Engineer: The target is a YbaB/EbfC family nucleoid-associated protein from an unclassified Leptospira.

Target sequence: MFNNAKEKFENLKKMKRMRSQVKNLEKELLLVDFNGESKGGQVTCTMDGKFNIKKLDISETLISSKDKKNIEKYVAEAVSKALTAAQKGSADKIQEMGGLQNLGF

Starting nanobody, numbered sequentially along the chain: QVQLVETGGGLVQTGGSLRLSCKASGRSLFLYVFGWFRQAPGKERDFVAKIFWLVPTVTYADSVKGRFTISRDNASNMVYLLMNNLKPEDTAVYYCAAADIFQRGGTNPEFYPYWGQGTQVTVSS

Folding the sequences together gives this model.
Amino acid sequence: MFNNAKEKFENLKKMKRMRSQVKNLEKELLLVDFNGESKGGQVTCTMDGKFNIKKLDISETLISSKDKKNIEKYVAEAVSKALTAAQKGSADKIQEMGGLQNLGF
Amino acid sequence: QVQLVETGGGLVQTGGSLRLSCKASGRSLFLYVFGWFRQAPGKERDFVAKIFWLVPTVTYADSVKGRFTISRDNASNMVYLLMNNLKPEDTAVYYCAAADIFQRGGTNPEFYPYWGQGTQVTVSS
């Protein structure tokens, strides 16, 4: 009766707050940058908290070398390091918000 | 985008054990929740268990708590459901499902956009 309707209303309000927190998390993850570098800094990779590659830079020195195997190696290295940083950074942000339980999962 | 294939179903006696596997393929699974659901004949899909990929937080339906274990393997992109102490009422088609945490997920099957084809589990008396 009245108590059931009030409970349902309060649960809907709680769900709306959780959805707002999820949207805020998505926005924050898109705005942070996580970087990875190859040996010597010749390749750098920037990734956001949703794991999109935002930038991949290969030095002119490395490109001019025409050393296909080293170019491939350093790109993979930079991307891997950026990915590891993004994994940790995004996990930390989710934990700062109280984990998935607090987000309604 | 995300493709899911379940394996490991079969016939098992009451009290037995079975491990289901779900191979997930797709880009950037890190922010996905994976769920196991089951559907007995003539019934709706019921929640069994879920796990978040990046920070492996797990949740179980009360009916399977203490008997089933959900896990995942980062290297193989596999999600597992280890089912111990099986009962005839566990008989169902088991489905793996996935949802991006920003689009939803949880315990309601309607909030999962990606589904496998299912694997049959039959528990005999």
């Amino acid at each position: 009766m009245f108590n059931n309707a009030k409970e349902k209303f309060e649960n809907l309000k709680k769900m709306k707050r959780m959805r707002s927190q999820v949207k805020n998390l998505e926005k924050e993850l898109l705005l942070v940058d996580f970087n990875g570098e190859s040996k010597g800094g010749q390749v750098t990779c920037t990734m956001d908290g949703k794991f999109n590659i935002k930038k991949l830079d290969i030095s002119e020195t490395l490109i001019s070398s025409k050393d296909k195997k080293n170019i491939e190696k350093y790109v993979a290295e930079a991307v891997s390091k950026a990915l590891t940083a993004a994994q940790k950074g995004s996990a930390d942000k989710i934990q700062e918000m109280g984990g998935l339980q607090n987000l309604g999962f | 985008q995300v493709q899911l294939v379940e394996t490991g179903g079969g016939l098992v006696q009451t009290g037995g054990s079975l491990r289901l596997s779900c191979k997930a393929s797709g880009r950037s699974l890190f922010l996905y929740v994976f769920g196991w659901f089951r559907q007995a004949p003539g019934k709706e899909r019921d929640f069994v268990a879920k796990i978040f990929w990046l920070v492996p937080t797990v949740t179980y339906a009360d009916s399977v708590k203490g008997r089933f274990t959900i896990s995942r393997d980062n290297a193989s992109n596999m999600v597992y459901l280890l089912m111990n102490n099986l009962k005839p009422e566990d008989t169902a088609v088991y489905y793996c499902a996935a949802a991006d945490i920003f689009q939803r997920g949880g315990t309601n099957p309607e909030f999962y956009p990606y589904w496998g084809q299912g694997t049959q589990v039959t528990v005999s008396s």

Analyst: Every structure and effect here is computed, with outcomes drawn from a model's assessment of the interface rather than from measurement.

Engineer: What does p.Leu31Tyr/p.Val33Glu/p.Phe102Leu do in the first round?

Analyst: It is predicted to diminish binding sharply, leaving no reliable pose. In the starting design, our template, CDR1's Leu31 rests on target Lys50 and Phe51, while CDR3's Phe102 covers target Val22, Leu25, Glu26 and Lys50. Val33 grazes target Leu100 and Phe105, an oily setting that may not suit glutamate.

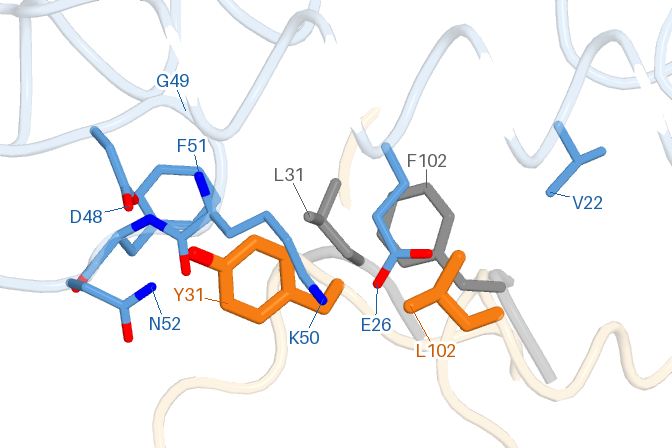
Changes p.Phe102Leu and p.Leu31Tyr overlaid on the template pose near target Val22, Lys50 and Phe51, with old side chains gray, new ones orange and target residues blue. Dashes in these pictures mark polar contacts in a single prediction; some don't hold up in repeat predictions, and the text doesn't count them.

Engineer: And p.Phe30Leu/p.Phe102Leu?

Analyst: The modelled interface deteriorates severely, with no convincing placement. CDR1's Phe30 normally lies against target Phe51, Leu83 and Gln87. Trading both rings for smaller leucines may leave too little packing surface.

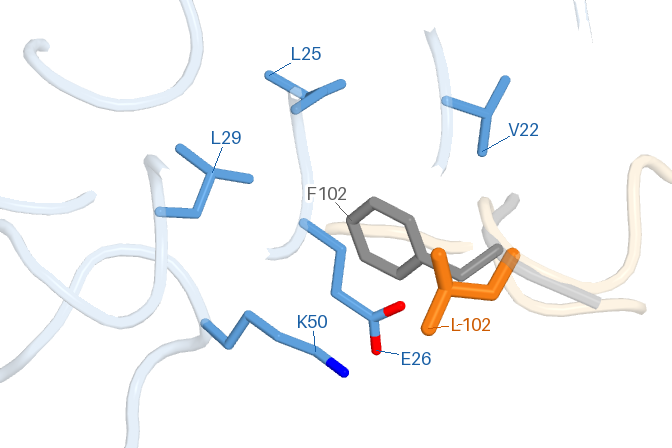
The p.Phe102Leu change overlaid on the template pose, beside target Val22, Leu25 and Glu26.

Engineer: How about p.Phe30Ile/p.Leu31Ile?

Analyst: That is predicted to bind far worse, and its pose is uncertain. Both original side chains touch target Phe51. Isoleucine is still hydrophobic, but it branches nearer the backbone and may fit poorly.

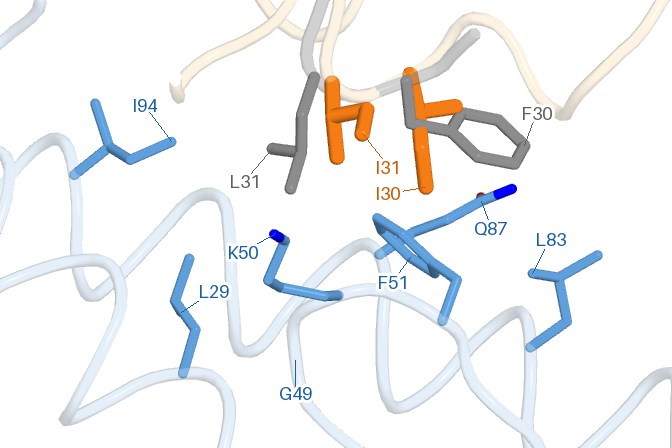
Changes p.Leu31Ile and p.Phe30Ile overlaid on the template pose, near target Lys50, Phe51 and Leu83.

Engineer: What happens with p.Phe30Tyr/p.Val33Asp?

Analyst: It is expected to be a much weaker binder, without a dependable pose. On the template's geometry, a hydroxyl arrives near target Phe51 and Leu83, and a charge near target Leu100 and Phe105. Burying either polar group could be costly.

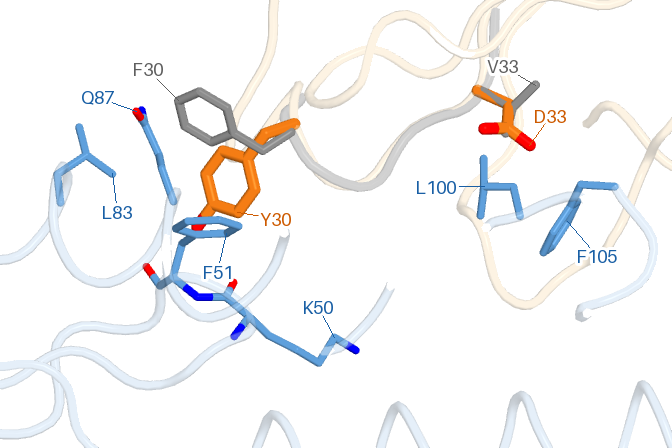
Changes p.Phe30Tyr and p.Val33Asp overlaid on the template pose, with target Phe51, Leu83, Leu100 and Phe105.

Engineer: What about p.Phe52Leu/p.Val55Ile/p.Ile101Met?

Analyst: The modelled interface deteriorates badly and no clear pose emerges. In the template, CDR2's Phe52 meets target Ile94 and Leu100, Val55 meets target Ala91, and CDR3's Ile101 meets target Leu100 and Phe105. All the replacements are nonpolar, suggesting that shape matters too.

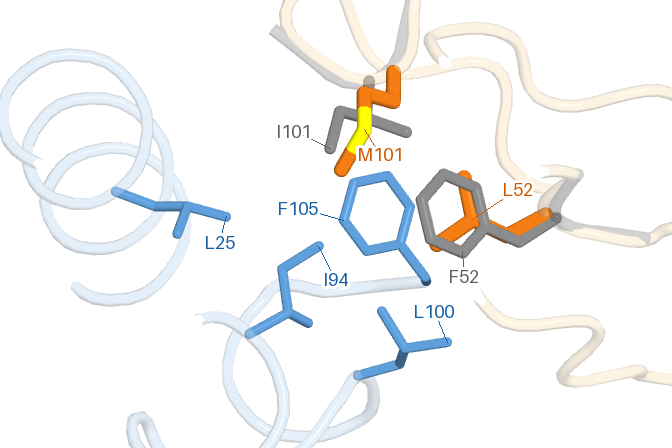
Changes p.Ile101Met and p.Phe52Leu near target Ile94, Leu100 and Phe105.

Engineer: And p.Leu54Val/p.Val55Asn, in CDR2?

Analyst: This pair is predicted to bind much worse, again lacking a trustworthy pose. Leu54 lies along the target helix at Gln87, Ser90 and Ala91. Valine has less reach, while asparagine makes the neighbouring contact with target Ala91 polar. The template stays.

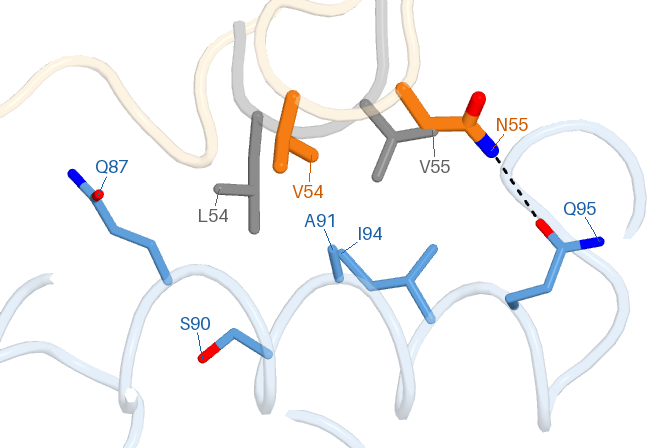
Changes p.Leu54Val and p.Val55Asn beside target Gln87, Ser90 and Ala91.

Engineer: What does p.Arg104Gly/p.Gly105Pro/p.Phe111Asp do?

Analyst: It is predicted to boost binding and becomes the template. Binder Arg104 sits close to target Arg19, so removing it plausibly relieves repulsion between positive charges. Binder Pro105 brushes target Gly104 where the glycine brushed target Phe105, and binder Lys50 gains packing against that phenylalanine. Position 111 makes no lasting contact either way. No single change can take the credit.

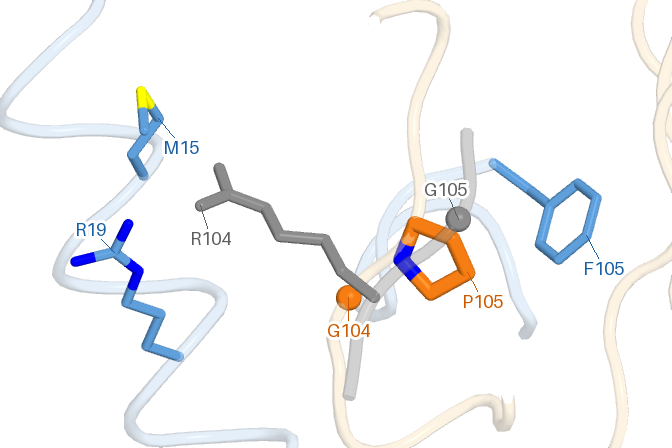
Changes p.Arg104Gly and p.Gly105Pro near target Met15, Arg19 and Phe105.

Engineer: On that template, what about p.Leu31Glu/p.Phe102Gly?

Analyst: Expect a far weaker binder, with no settled pose. Glycine removes the ring that spans target Val22, Leu25, Glu26, Leu29 and Lys50. Glutamate could in principle pair with that lysine, but it sacrifices leucine's hydrophobic contact with target Phe51.

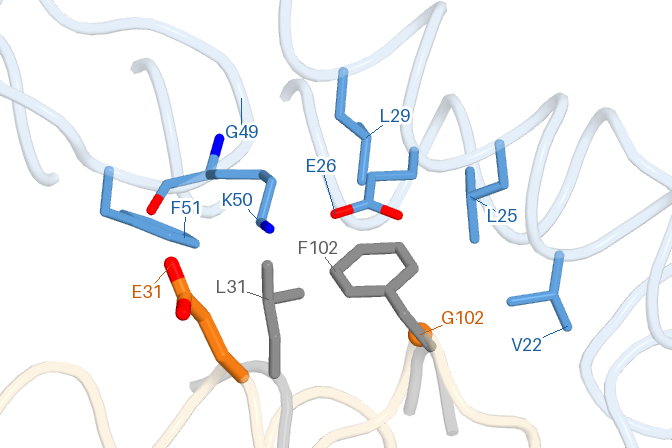
Changes p.Leu31Glu and p.Phe102Gly overlaid on the template pose, near target Val22, Leu29, Lys50 and Phe51.

Engineer: How does p.Phe30Asp/p.Leu31Ile/p.Leu54Glu fare?

Analyst: It is predicted to diminish binding greatly, and the model cannot place it reliably. Acids replace the side chains lying on target Phe51, Leu83 and Ala91, where shedding water would probably cost them dearly. The isoleucine's share is unknown.

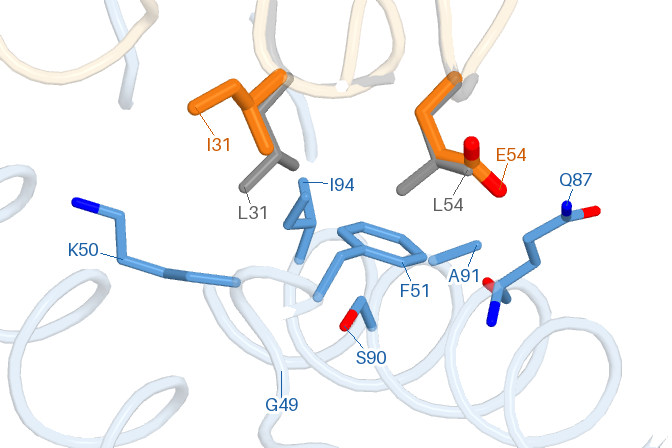
Changes p.Leu31Ile and p.Leu54Glu overlaid on the template pose, with target Phe51, Gln87 and Ala91.

Engineer: And p.Leu54Ala/p.Ile101Gly?

Analyst: The modelled interface deteriorates substantially. Ala54 only grazes target Ala91, giving up Gln87 and Ser90. Gly101 loses isoleucine's contact with target Phe105 and just skims Val22 and Leu103. Binder Phe52 gains target Leu103, but binder Phe30 leaves target Leu83 and binder Val55 leaves target Ala91, so the loosening seems to spread.

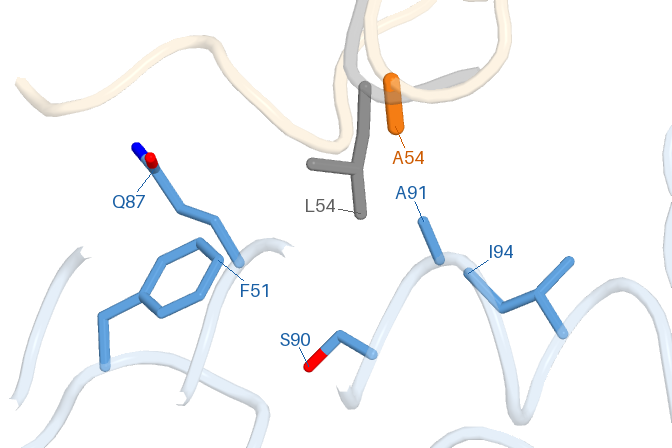
The p.Leu54Ala change beside target Gln87, Ser90 and Ala91.

Engineer: What comes of p.Phe102Tyr/p.Pro105Lys?

Analyst: It is predicted to bind far worse, with no credible pose. Tyrosine adds a hydroxyl to the ring lying on target Val22, Leu25 and Leu29. Lysine replaces a rigid proline that hardly touches the target and adds positive charge to CDR3. Either could be responsible.

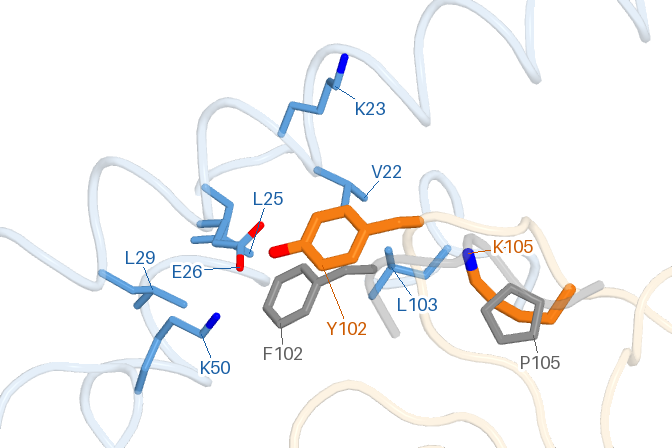
Changes p.Phe102Tyr and p.Pro105Lys near target Val22, Glu26, Leu29 and Leu103.

Engineer: And p.Val33Leu/p.Phe102Ile?

Analyst: That is expected to be a much weaker binder. Leu33 keeps valine's contact with target Phe105, but Ile102 holds only target Val22 and Glu26, losing Leu25, Leu29 and Lys50. Binder Leu31 picks up target Leu29, while binder Lys50 and Val55 lose target Phe105 and Gln95, respectively. The missing ring is a likely cause, though it isn't changed alone.

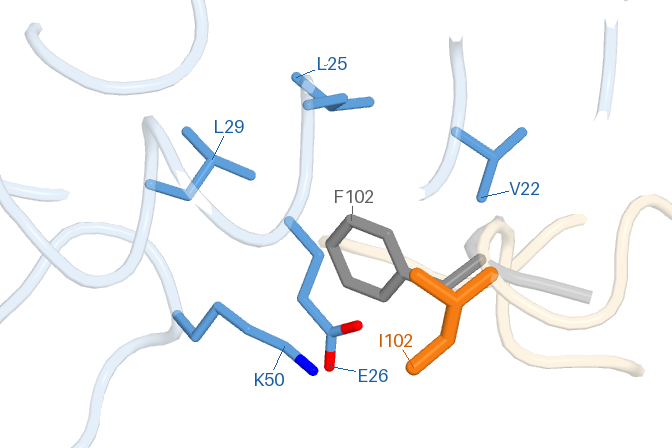
The p.Phe102Ile change among target Val22, Leu25, Glu26, Leu29 and Lys50.

Engineer: What about p.Phe30Leu/p.Phe52Leu/p.Gly106Ser?

Analyst: Predicted binding is essentially unchanged, so the template stays. Leu30 keeps target Phe51 and Gln87 but loses Leu83. Leu52 keeps target Phe105 but loses Ile94 and Leu100. Ser106 drops a faint contact with target Gly104. The contacts don't explain why this costs so little, but these leucines appear tolerable here, which cautions against blaming them for earlier rounds.

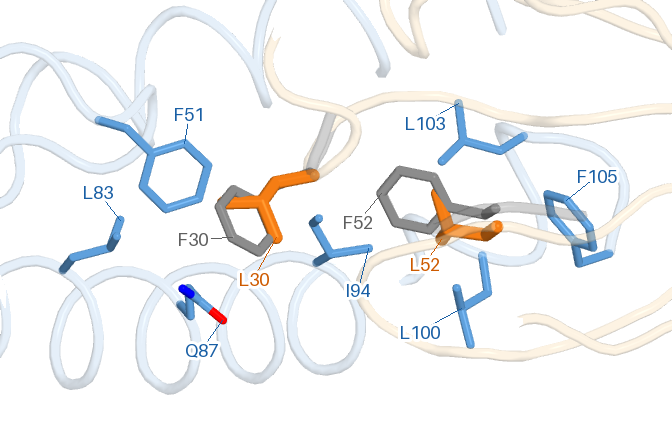
Changes p.Phe30Leu and p.Phe52Leu near target Phe51, Leu83, Ile94 and Phe105.

Engineer: What does p.Val33Ile/p.Val58Thr do?

Analyst: The modelled interface improves, and both changes enter the template. Ile33 retains target Phe105 and also reaches Leu103, so its extra carbon may fill space against that hydrophobic tail. CDR2's Thr58 lightly touches target Phe105, where valine has no steady contact. Their contributions aren't separated.

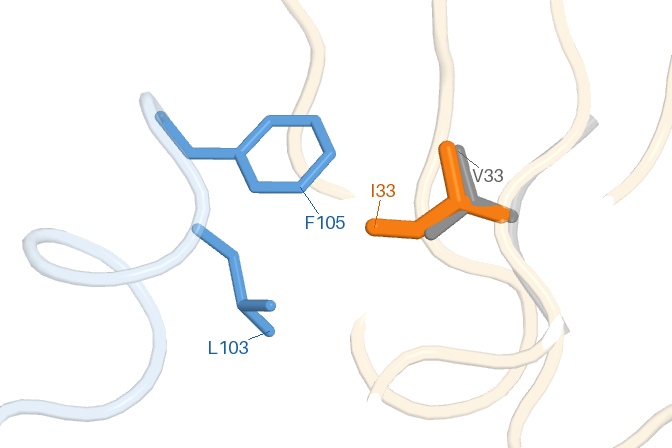
The p.Val33Ile change beside target Leu103 and Phe105.

Engineer: From there, p.Leu54Ser/p.Ile101Leu/p.Gly104Arg?

Analyst: The combination is predicted to diminish binding steeply. Ser54 lets go of the target helix, and Leu101 trades target Leu103 for Phe105. Binder Arg104 packs against target Arg19, Val22 and Phe105, but brings like charges together again. Binder Phe30 gains target Ala91, yet binder Leu31 loses target Lys50. Target Leu103 also loses its packing with binder Ile33 and its backbone hydrogen bond with binder Lys50.

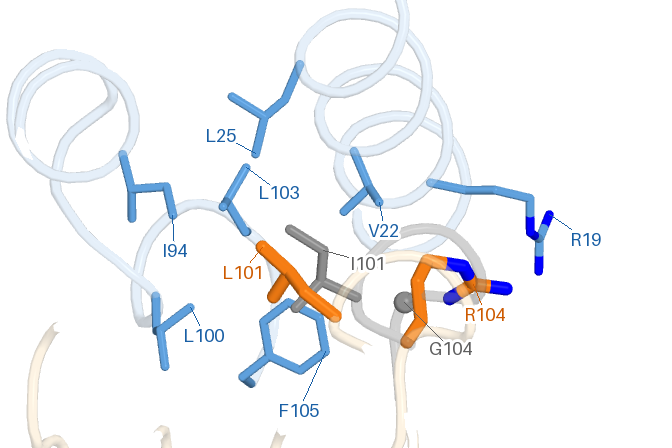
Changes p.Ile101Leu and p.Gly104Arg near target Arg19, Val22, Leu103 and Phe105.

Engineer: And p.Ser28Asn/p.Ile101Leu?

Analyst: It is predicted to bind worse. CDR1's Asn28 adds only glancing contact with target Lys50 and Phe51. Leu101 leaves target Leu103 and merely brushes Val22, Leu25 and Leu100. Binder Ile33 and Lys50 again lose target Leu103, and binder Val55 loses target Leu100. That recurring loss suggests Ile101 helps seat the target's tail.

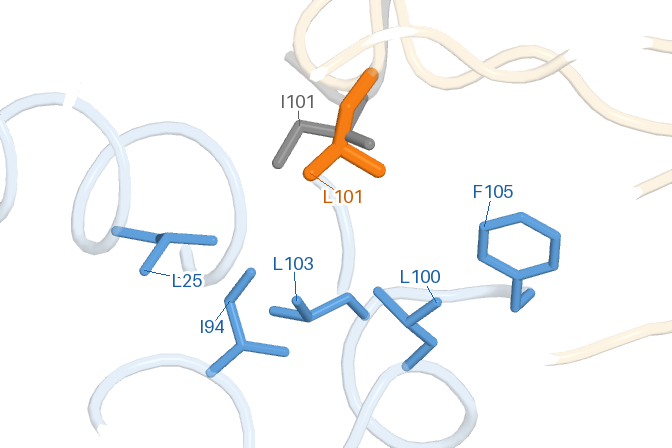
The p.Ile101Leu change near target Leu25, Leu100, Leu103 and Phe105.

Engineer: Which design is best overall?

Analyst: The template carrying p.Val33Ile/p.Val58Thr/p.Arg104Gly/p.Gly105Pro/p.Phe111Asp. It is predicted to bind far better than the start, with a confidently modelled interface.

Final sequence: QVQLVETGGGLVQTGGSLRLSCKASGRSLFLYIFGWFRQAPGKERDFVAKIFWLVPTTTYADSVKGRFTISRDNASNMVYLLMNNLKPEDTAVYYCAAADIFQGPGTNPEDYPYWGQGTQVTVSS

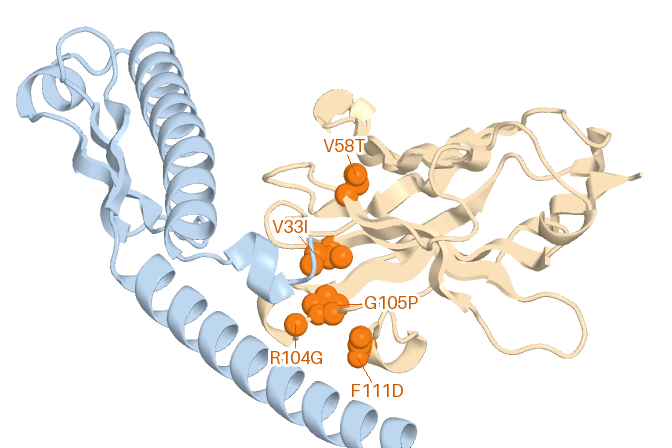
The final complex, with the target pale blue, the binder pale orange and side chains differing from the start as orange spheres.

Engineer: So what does this target want from a binder?

Analyst: The predictions favor well-fitted hydrophobic side chains, though changes in groups leave individual roles inferred. Binder Phe102 covers target Val22, Glu26, Leu29 and Lys50, and every variant replacing it fares much worse. Binder Phe30 and Leu31 flank target Phe51, while binder Leu54 and Val55 lie along the helix around target Ala91.

The target's tail, at Leu100, Leu103 and Phe105, is held by binder Ile33, Phe52, Thr57 and Ile101. Binder Lys50 and Thr59 add hydrogen bonds to the backbone of target Leu103 and Gly104, respectively. Leucine seems acceptable at binder positions 30 and 52, whereas 101 appears to prefer isoleucine.

The predictions argue against acids on these nonpolar surfaces, shorter side chains at binder positions 54 and 101, and positive charge at binder position 104, beside target Arg19.